Single edits to a nanobody designed against a bacterial WYL domain-containing protein

The target, a bacterial WYL domain-containing protein (possibly one domain of it): MYRNKFIQAIHDLRKVKLSFFSKEDGRVVERTCAPMDFGPSRRAKNKADRYHLWDYDSDTKQHVLSLLPGQVQNIEVLESSFKPSEFVTWATDWVVPRNWGTYS

The starting nanobody, numbered sequentially rather than by an antibody scheme: QLQLVESGGGLVQPGGSLRLSCEASGFTFSDYIMGWYRQAPGKQRELVAFIRRSGREVYADSVKGRFTISRDNAKNTVYLQMNSLRPEDTAIYYCAANDSGYYPPDIYWGKGTPVTVSS

Folding the sequences together gives this model.
């Protein structure tokens, strides 16, 4: 159960260490991420809420992780911070309200 | 097919004003976030302002207080009122629509309307 601390990390602009099972790698992996939002993926058939994160450790162009709670093994809030300008290039309409200035 | 058509660009002196319009078709306008981006020669395209489905307006710091975005859902049109124009506002201005169904969303672009601020 990581929702409350994940949402708090969004408000506090804190990075997180995400642990999840990667089907591609066949194991649990850890990624340094920015917490982006908590809510449904509007395109997915399953409208359950997901953790949406920006994966700084991605070695591809795919940086966004959208994970059902059952896929998440652990979320640890880190002392390090992020700036939304590091990844937000689009006009936003977040499910979770936040004060990110222009990126709110 | 989704289409965005900008108008209202042109040549204007510093301190002047222009009003850009963008008429949209081929989608449910009220479901989209509408915005304006700009691209100056040799620079990356940047977000200028956007207006959410709720009507909430957001501005880049460089234009805050000088530019006003608005939308008219009945006319499928978004506007950008540009006041107190400066030479550094010179760019091609692009209307954009995005679907907030994804992270990041798909962005649909107009053809652009040039704005030149020069004495």
């Amino acid at each position: 159960m990581y929702r409350n601390k994940f949402i708090q990390a969004i408000h506090d602009l804190r990075k997180v260490k995400l642990s999840f099972f990667s089907k591609e790698d066949g194991r649990v992996v850890e990624r340094t991420c920015a917490p982006m939002d908590f809510g449904p993926s509007r395109r997915a058939k399953n409208k359950a809420d997901r953790y949406h994160l920006w994966d700084y450790d991605s070695d591809t162009k795919q940086h966004v992780l959208s994970l059902l709670p059952g896929q998440v093994q652990n979320i640890e809030v880190l002392e390090s911070s992020f700036k939304p300008s590091e990844f937000v290039t689009w006009a936003t309409d977040w499910v979770v309200p936040r004060n990110w200035g222009t990126y709110s | 097919q989704l289409q965005l058509v900008e108008s209202g660009g042109g040549l204007v002196q510093p301190g002047g004003s222009l009003r850009l319009s963008c008429e949209a078709s081929g989608f449910t306008f009220s479901d989209y976030i509408m915005g304006w981006y700009r691209q100056a020669p040799g620079k990356q395209r940047e977000l200028v302002a956007f207006i959410r489905r709720s009507g909430r307006e957001v501005y880049a710091d460089s234009v805050k207080g000088r530019f006003t975005i608005s939308r008219d859902n009945a006319k499928n049109t978004v506007y950008l009122q540009m006041n107190s124009l400066r030479p550094e506002d010179t760019a091609i201005y692009y209307c954009a629509a995005n679907d907030s169904g994804y992270y990041p969303p798909d962005i649909y672009w107009g053809k652009g309307t040039p704005v030149t601020v020069s004495s």

All complexes described here are models, and the binding outcomes are predictions drawn from them rather than measurements.

In round 1, the CDR3 edit Y102->F is predicted to be neutral for binding. The binder's tyrosine rests against target R43, and phenylalanine keeps that contact while also reaching target R42. The hydroxyl thus seems dispensable. The starting design remains the parent, the best design so far, on which each new edit is made.

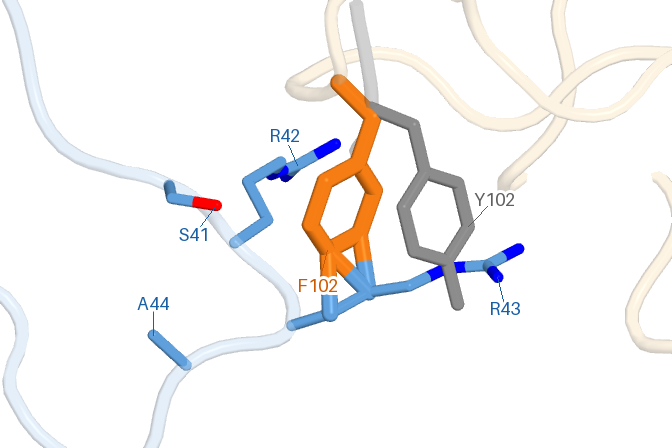
Y102->F beside target S41, R42, R43 and A44, with the old side chain in gray, the new one in orange and target residues in blue. In every panel, a dashed line is a polar contact in that particular model; only those that persist from model to model count as bonds in the text.

Under the round 2 edit, F50->V in CDR2, predicted binding is far worse. The parent's phenylalanine lies against target A91, whereas the valine variant cannot be placed reliably on the target. A short, branched side chain probably cannot stand in for the flat ring. The parent keeps F50.

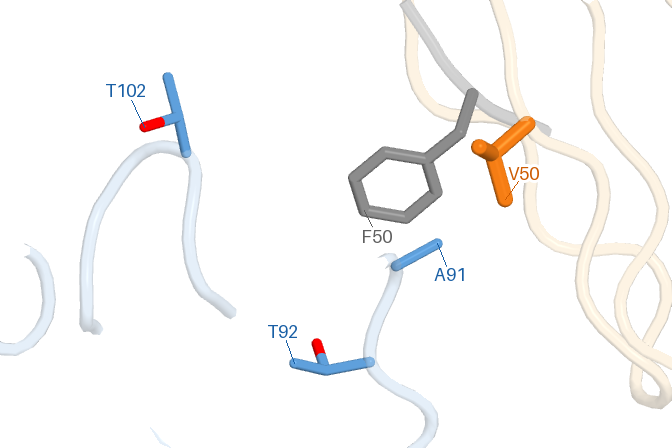
F50->V with target A91, T92 and T102.

After Y59->F in CDR2, in round 3, modeled binding is on par with that of the parent. Binder Y59 hydrogen-bonds to target T102 through its backbone, while F59 only grazes that residue. Neither this bond nor the hydroxyl appears to count for much, and the edit is set aside.

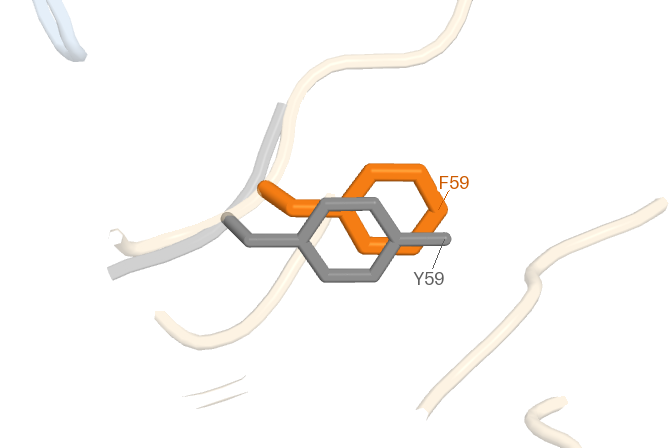
Y59->F, with no target residue near enough to be drawn.

In round 4, the CDR3 variant Y102->G wins against the parent on predicted affinity. Glycine gives up the ring's contact with target R43 and makes no lasting contact itself. Two other binder residues now engage that arginine, G101 through a hydrogen bond between backbones and D106 through a salt bridge. Removing the ring, which phenylalanine retained, may give the loop the room or flexibility to form these polar pairings. This variant becomes the parent.

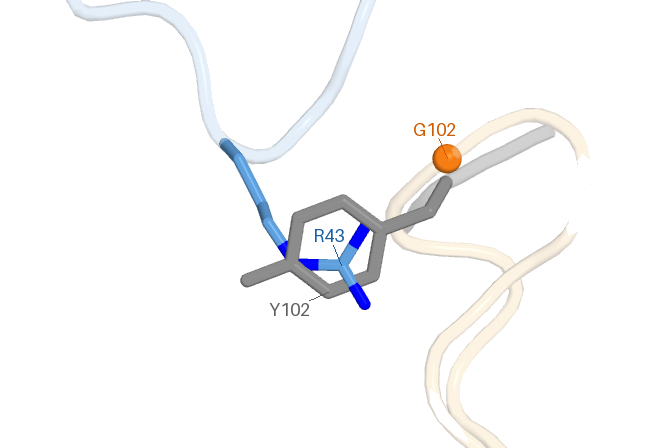
Y102->G with target R43.

With S30->G in CDR1, in round 5, the computed interaction is essentially unaffected. Neither residue holds a contact with the target, which is consistent with a tolerant position. Elsewhere, binder Y37 gains a hydrogen bond to the backbone of target A91, and binder I33 loses contact with target D93. The edit is not kept.

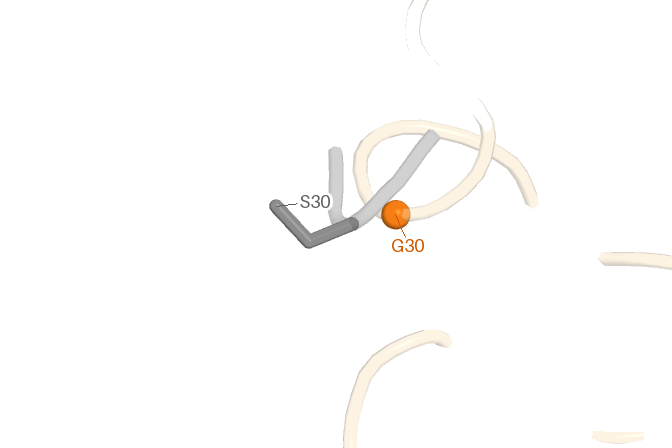
S30->G, with no target residue within drawing range.

In round 6, Y59->Q is neither a gain nor a loss in predicted binding. In this parent the CDR2 tyrosine only brushes target T102, and glutamine does the same. Binder R52 loses a hydrogen bond to target T92 at no evident cost. Position 59 apparently does not need an aromatic ring, and the parent is unchanged.

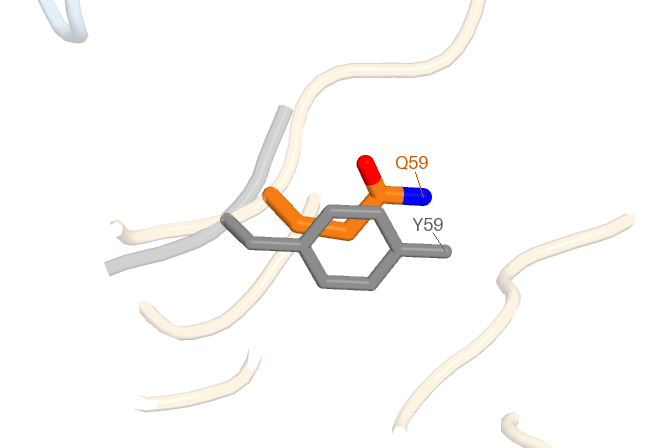
Y59->Q, with no target residue close enough to appear.

Applied in round 7, the CDR3 edit P105->Y is predicted to be highly detrimental to binding. The binder's proline sits against target W90, and with tyrosine the model finds no dependable binding arrangement. Proline both restricts the backbone and offers a compact ring that pairs well with tryptophan, so either property could be what is missed. The proline stays.

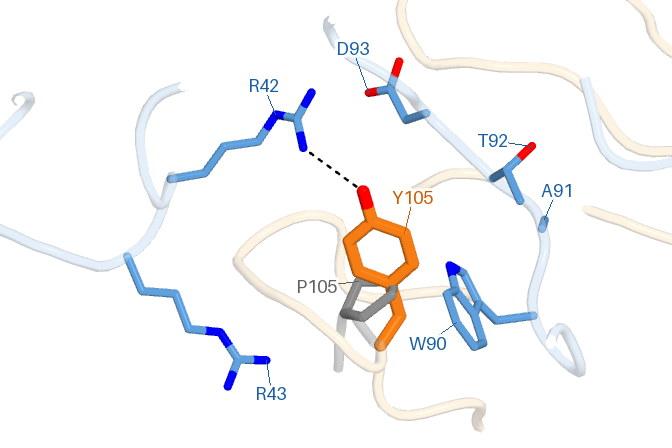
P105->Y among target R42, R43, W90, A91, T92 and D93.

Under P105->W, in round 8, modeled binding is much worse. The proline's contact with target W90 is given up, and the variant's placement is too uncertain for new contacts to be assigned. A larger aromatic surface seems unable to compensate, perhaps because it crowds or reshapes CDR3. The edit is discarded.

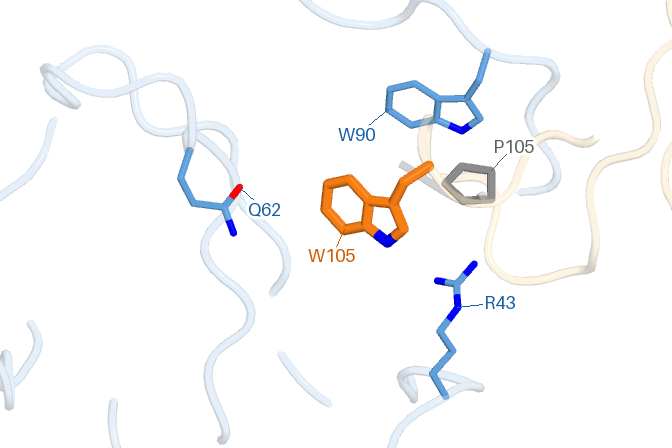
P105->W, laid onto the parent's pose, with target R43, Q62 and W90.

After F50->Q, in round 9, expected binding is far weaker than that of the parent. The CDR2 ring that meets target A91 gives way to a flexible polar chain, and no trustworthy complex emerges. An amide is plausibly a poor partner for the methyl group of alanine. F50 is retained.

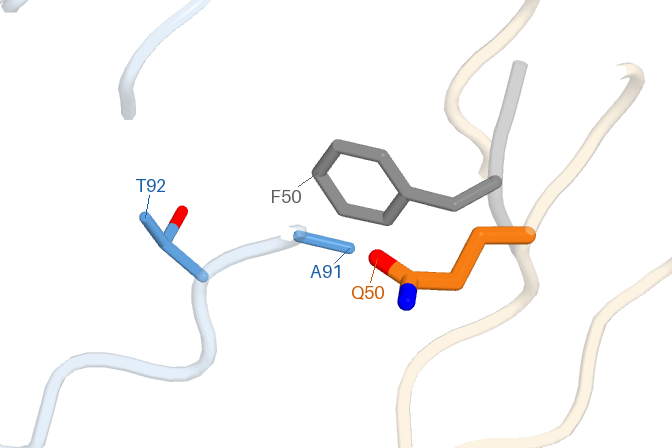
F50->Q with target A91 and T92.

In round 10, the CDR3 variant Y103->G loses heavily to the parent on predicted affinity. Binder Y103 nestles among target M36, D37, H52 and W94 and hydrogen-bonds to D37. Tyrosine suits such a mixed site, offering a ring to the nonpolar surfaces and a hydroxyl to the acid. Glycine offers neither, which likely explains why the variant has no well-defined placement. The tyrosine is kept.

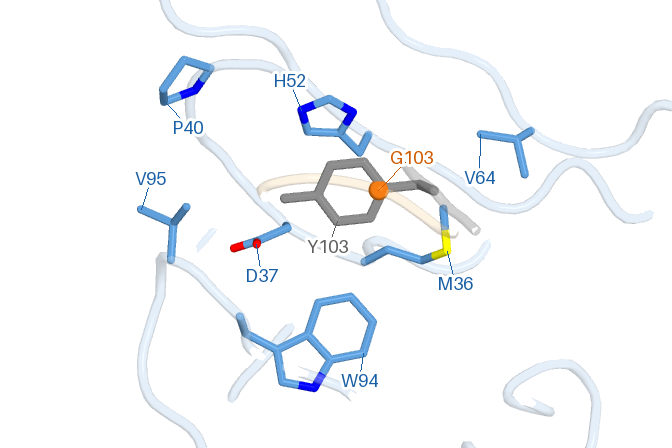
Binder Y103->G among target M36, D37, P40, H52, V64, W94 and V95.

With S100->Y in CDR3, in round 11, the modeled interaction suffers. Serine makes only glancing contact with target R42 and D93. Tyrosine lies against R42 and hydrogen-bonds to it through the binder backbone, but the backbone bond between binder G101 and target R43 disappears. The added bulk may shift the loop in a way that costs more than the new contacts return. The parent stands.

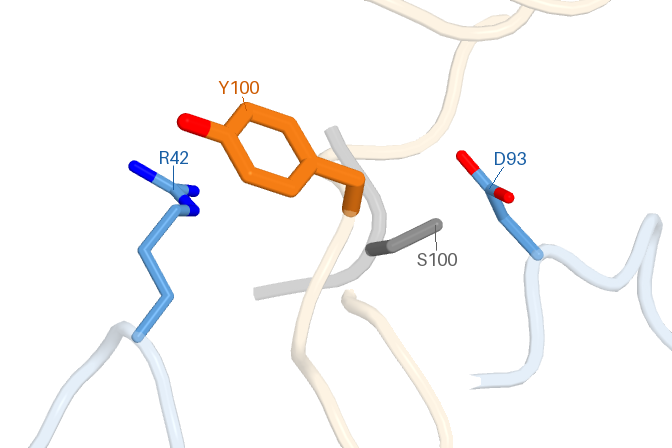
S100->Y with target R42 and D93.

In round 12, V58->N in CDR2 is an improvement over the parent in predicted binding. Valine simply leans on target T102, whereas asparagine hydrogen-bonds to its backbone. Further hydrogen bonds appear from binder Y37 to the backbone of target T89 and from the backbone of binder Y59 to target T102. Binder R52 stops packing against target D93, and binder G101 loses its bond to target R43. The backbone of the target loop around T102 probably prefers a polar partner to a hydrocarbon. The edit is carried forward alongside Y102->G.

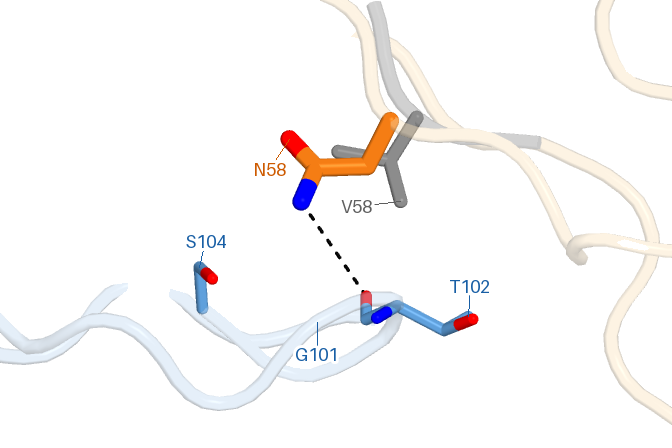
V58->N with target G101, T102 and S104.

Applied to this new parent in round 13, P105->G is predicted to be severely detrimental. Glycine removes the CDR3 ring that meets target W90 and loosens the backbone, and the variant cannot be positioned with confidence. Excess bulk cannot be the cause here, which suggests that proline's own shape or rigidity matters. The edit is dropped.

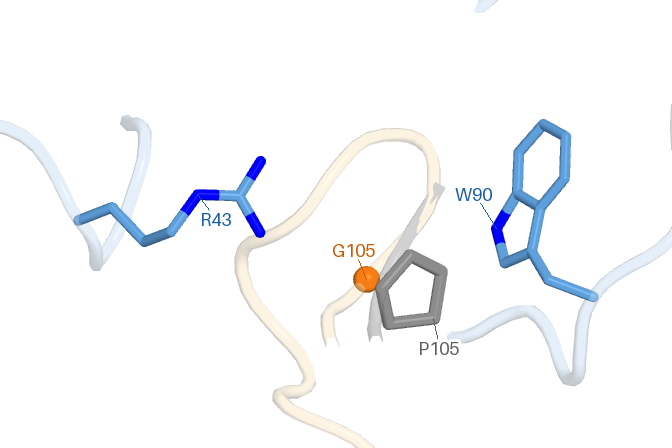
P105->G with target R43 and W90.

Under P105->F, in round 14, computed binding is far poorer. Phenylalanine is nonpolar and could in principle stack on target W90 in place of proline, yet the model gives no reliable complex. Hydrophobicity alone therefore seems insufficient at this CDR3 position, and P105 remains.

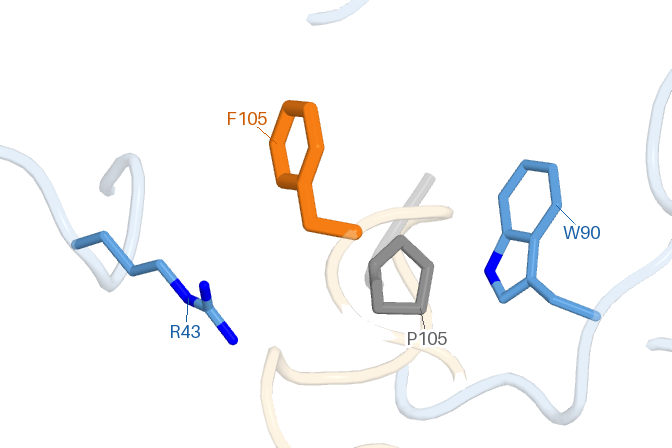
P105->F, laid onto the parent's pose, with target R43 and W90.

After P104->N in CDR3, in round 15, predicted binding is better than that of the parent. Proline contacts target W90, and asparagine reaches both W90 and W54. Binder I33 shifts from target D93 to A91, binder L47 meets target T102, and binder R52 regains its packing against target D93. Binder R52 also loses a hydrogen bond to target T92, and binder R53 loses its salt bridge to target D93. Reaching a second tryptophan may account for the gain, although so many shifts leave the cause uncertain. This variant becomes the parent.

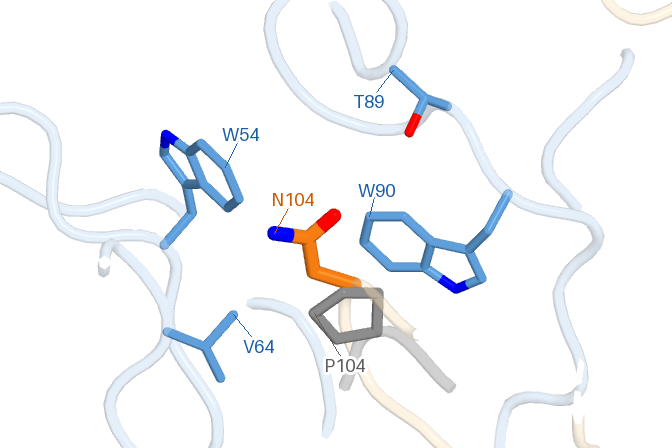
P104->N with target W54, V64, T89 and W90.

In round 16, the CDR2 variant F50->G loses to the parent on modeled affinity. Phenylalanine now covers target A91 and T92, while glycine maintains no contact with the target. A new hydrogen bond from binder Y37 to the backbone of target A91 apparently does not make up for the missing ring. The edit is not adopted.

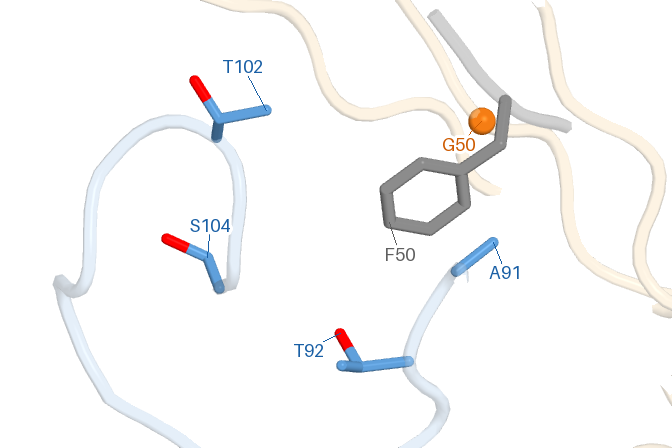
F50->G with target A91, T92, T102 and S104.

With F50->L, in round 17, the predicted interaction suffers greatly. Leucine still touches target A91 but no longer T92. In the binder framework, Y37 loses its bond to the backbone of target T89, and L47 parts from target T102 and Y103. Binder D31 gains packing and a salt bridge with target R42, and binder N98 settles against target A91. The phenyl ring may help seat the neighboring framework, although the contacts do not establish why leucine fares worse than glycine. The parent is retained.

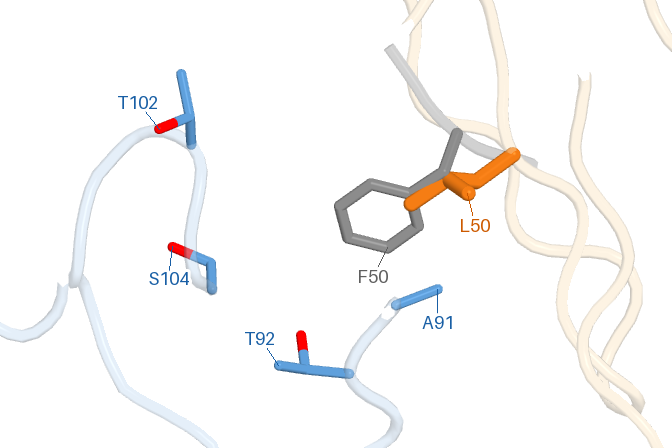
F50->L with target A91, T92, T102 and S104.

The best design overall is the round 15 variant, which carries V58->N, Y102->G and P104->N. It is predicted to bind far better than the starting nanobody, and its interface is modeled with confidence.

Its sequence: QLQLVESGGGLVQPGGSLRLSCEASGFTFSDYIMGWYRQAPGKQRELVAFIRRSGRENYADSVKGRFTISRDNAKNTVYLQMNSLRPEDTAIYYCAANDSGGYNPDIYWGKGTPVTVSS

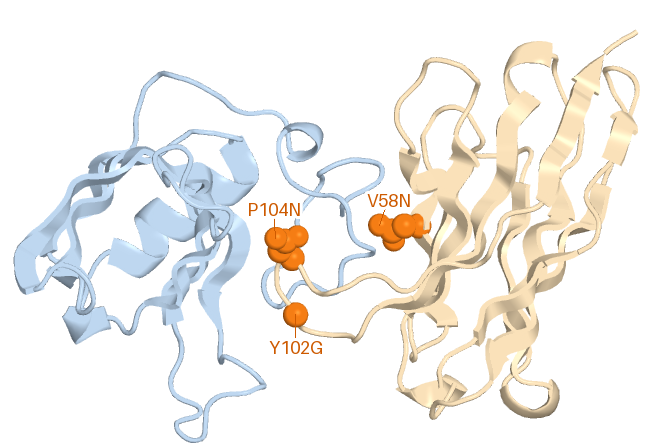
The whole final complex, with the target in pale blue, the binder in pale orange and the side chains changed by V58->N, Y102->G and P104->N as orange spheres.

Against this target, the predictions favor a binder that keeps three rings: tyrosine at 103 for the site formed by target M36, D37, H52, V64 and W94, proline at 105 against target W90, and phenylalanine at 50 over target A91 and T92. Around these, they favor asparagine at 58 to hydrogen-bond with the backbone of target T102 and S104, asparagine at 104 against target W54 and W90, and glycine rather than an aromatic residue at binder position 102. Binder Y37, R52 and N98 also bond to the target backbone, and R52 forms a salt bridge with target D93, although no edit tests these three directly.

The substitutions tried at binder positions 30 and 59 make little predicted difference. The models disfavor stripping the side chain from binder Y103, replacing P105 with glycine or an aromatic residue, exchanging F50 for glycine, valine, leucine or glutamine, and placing a bulky tyrosine at position 100.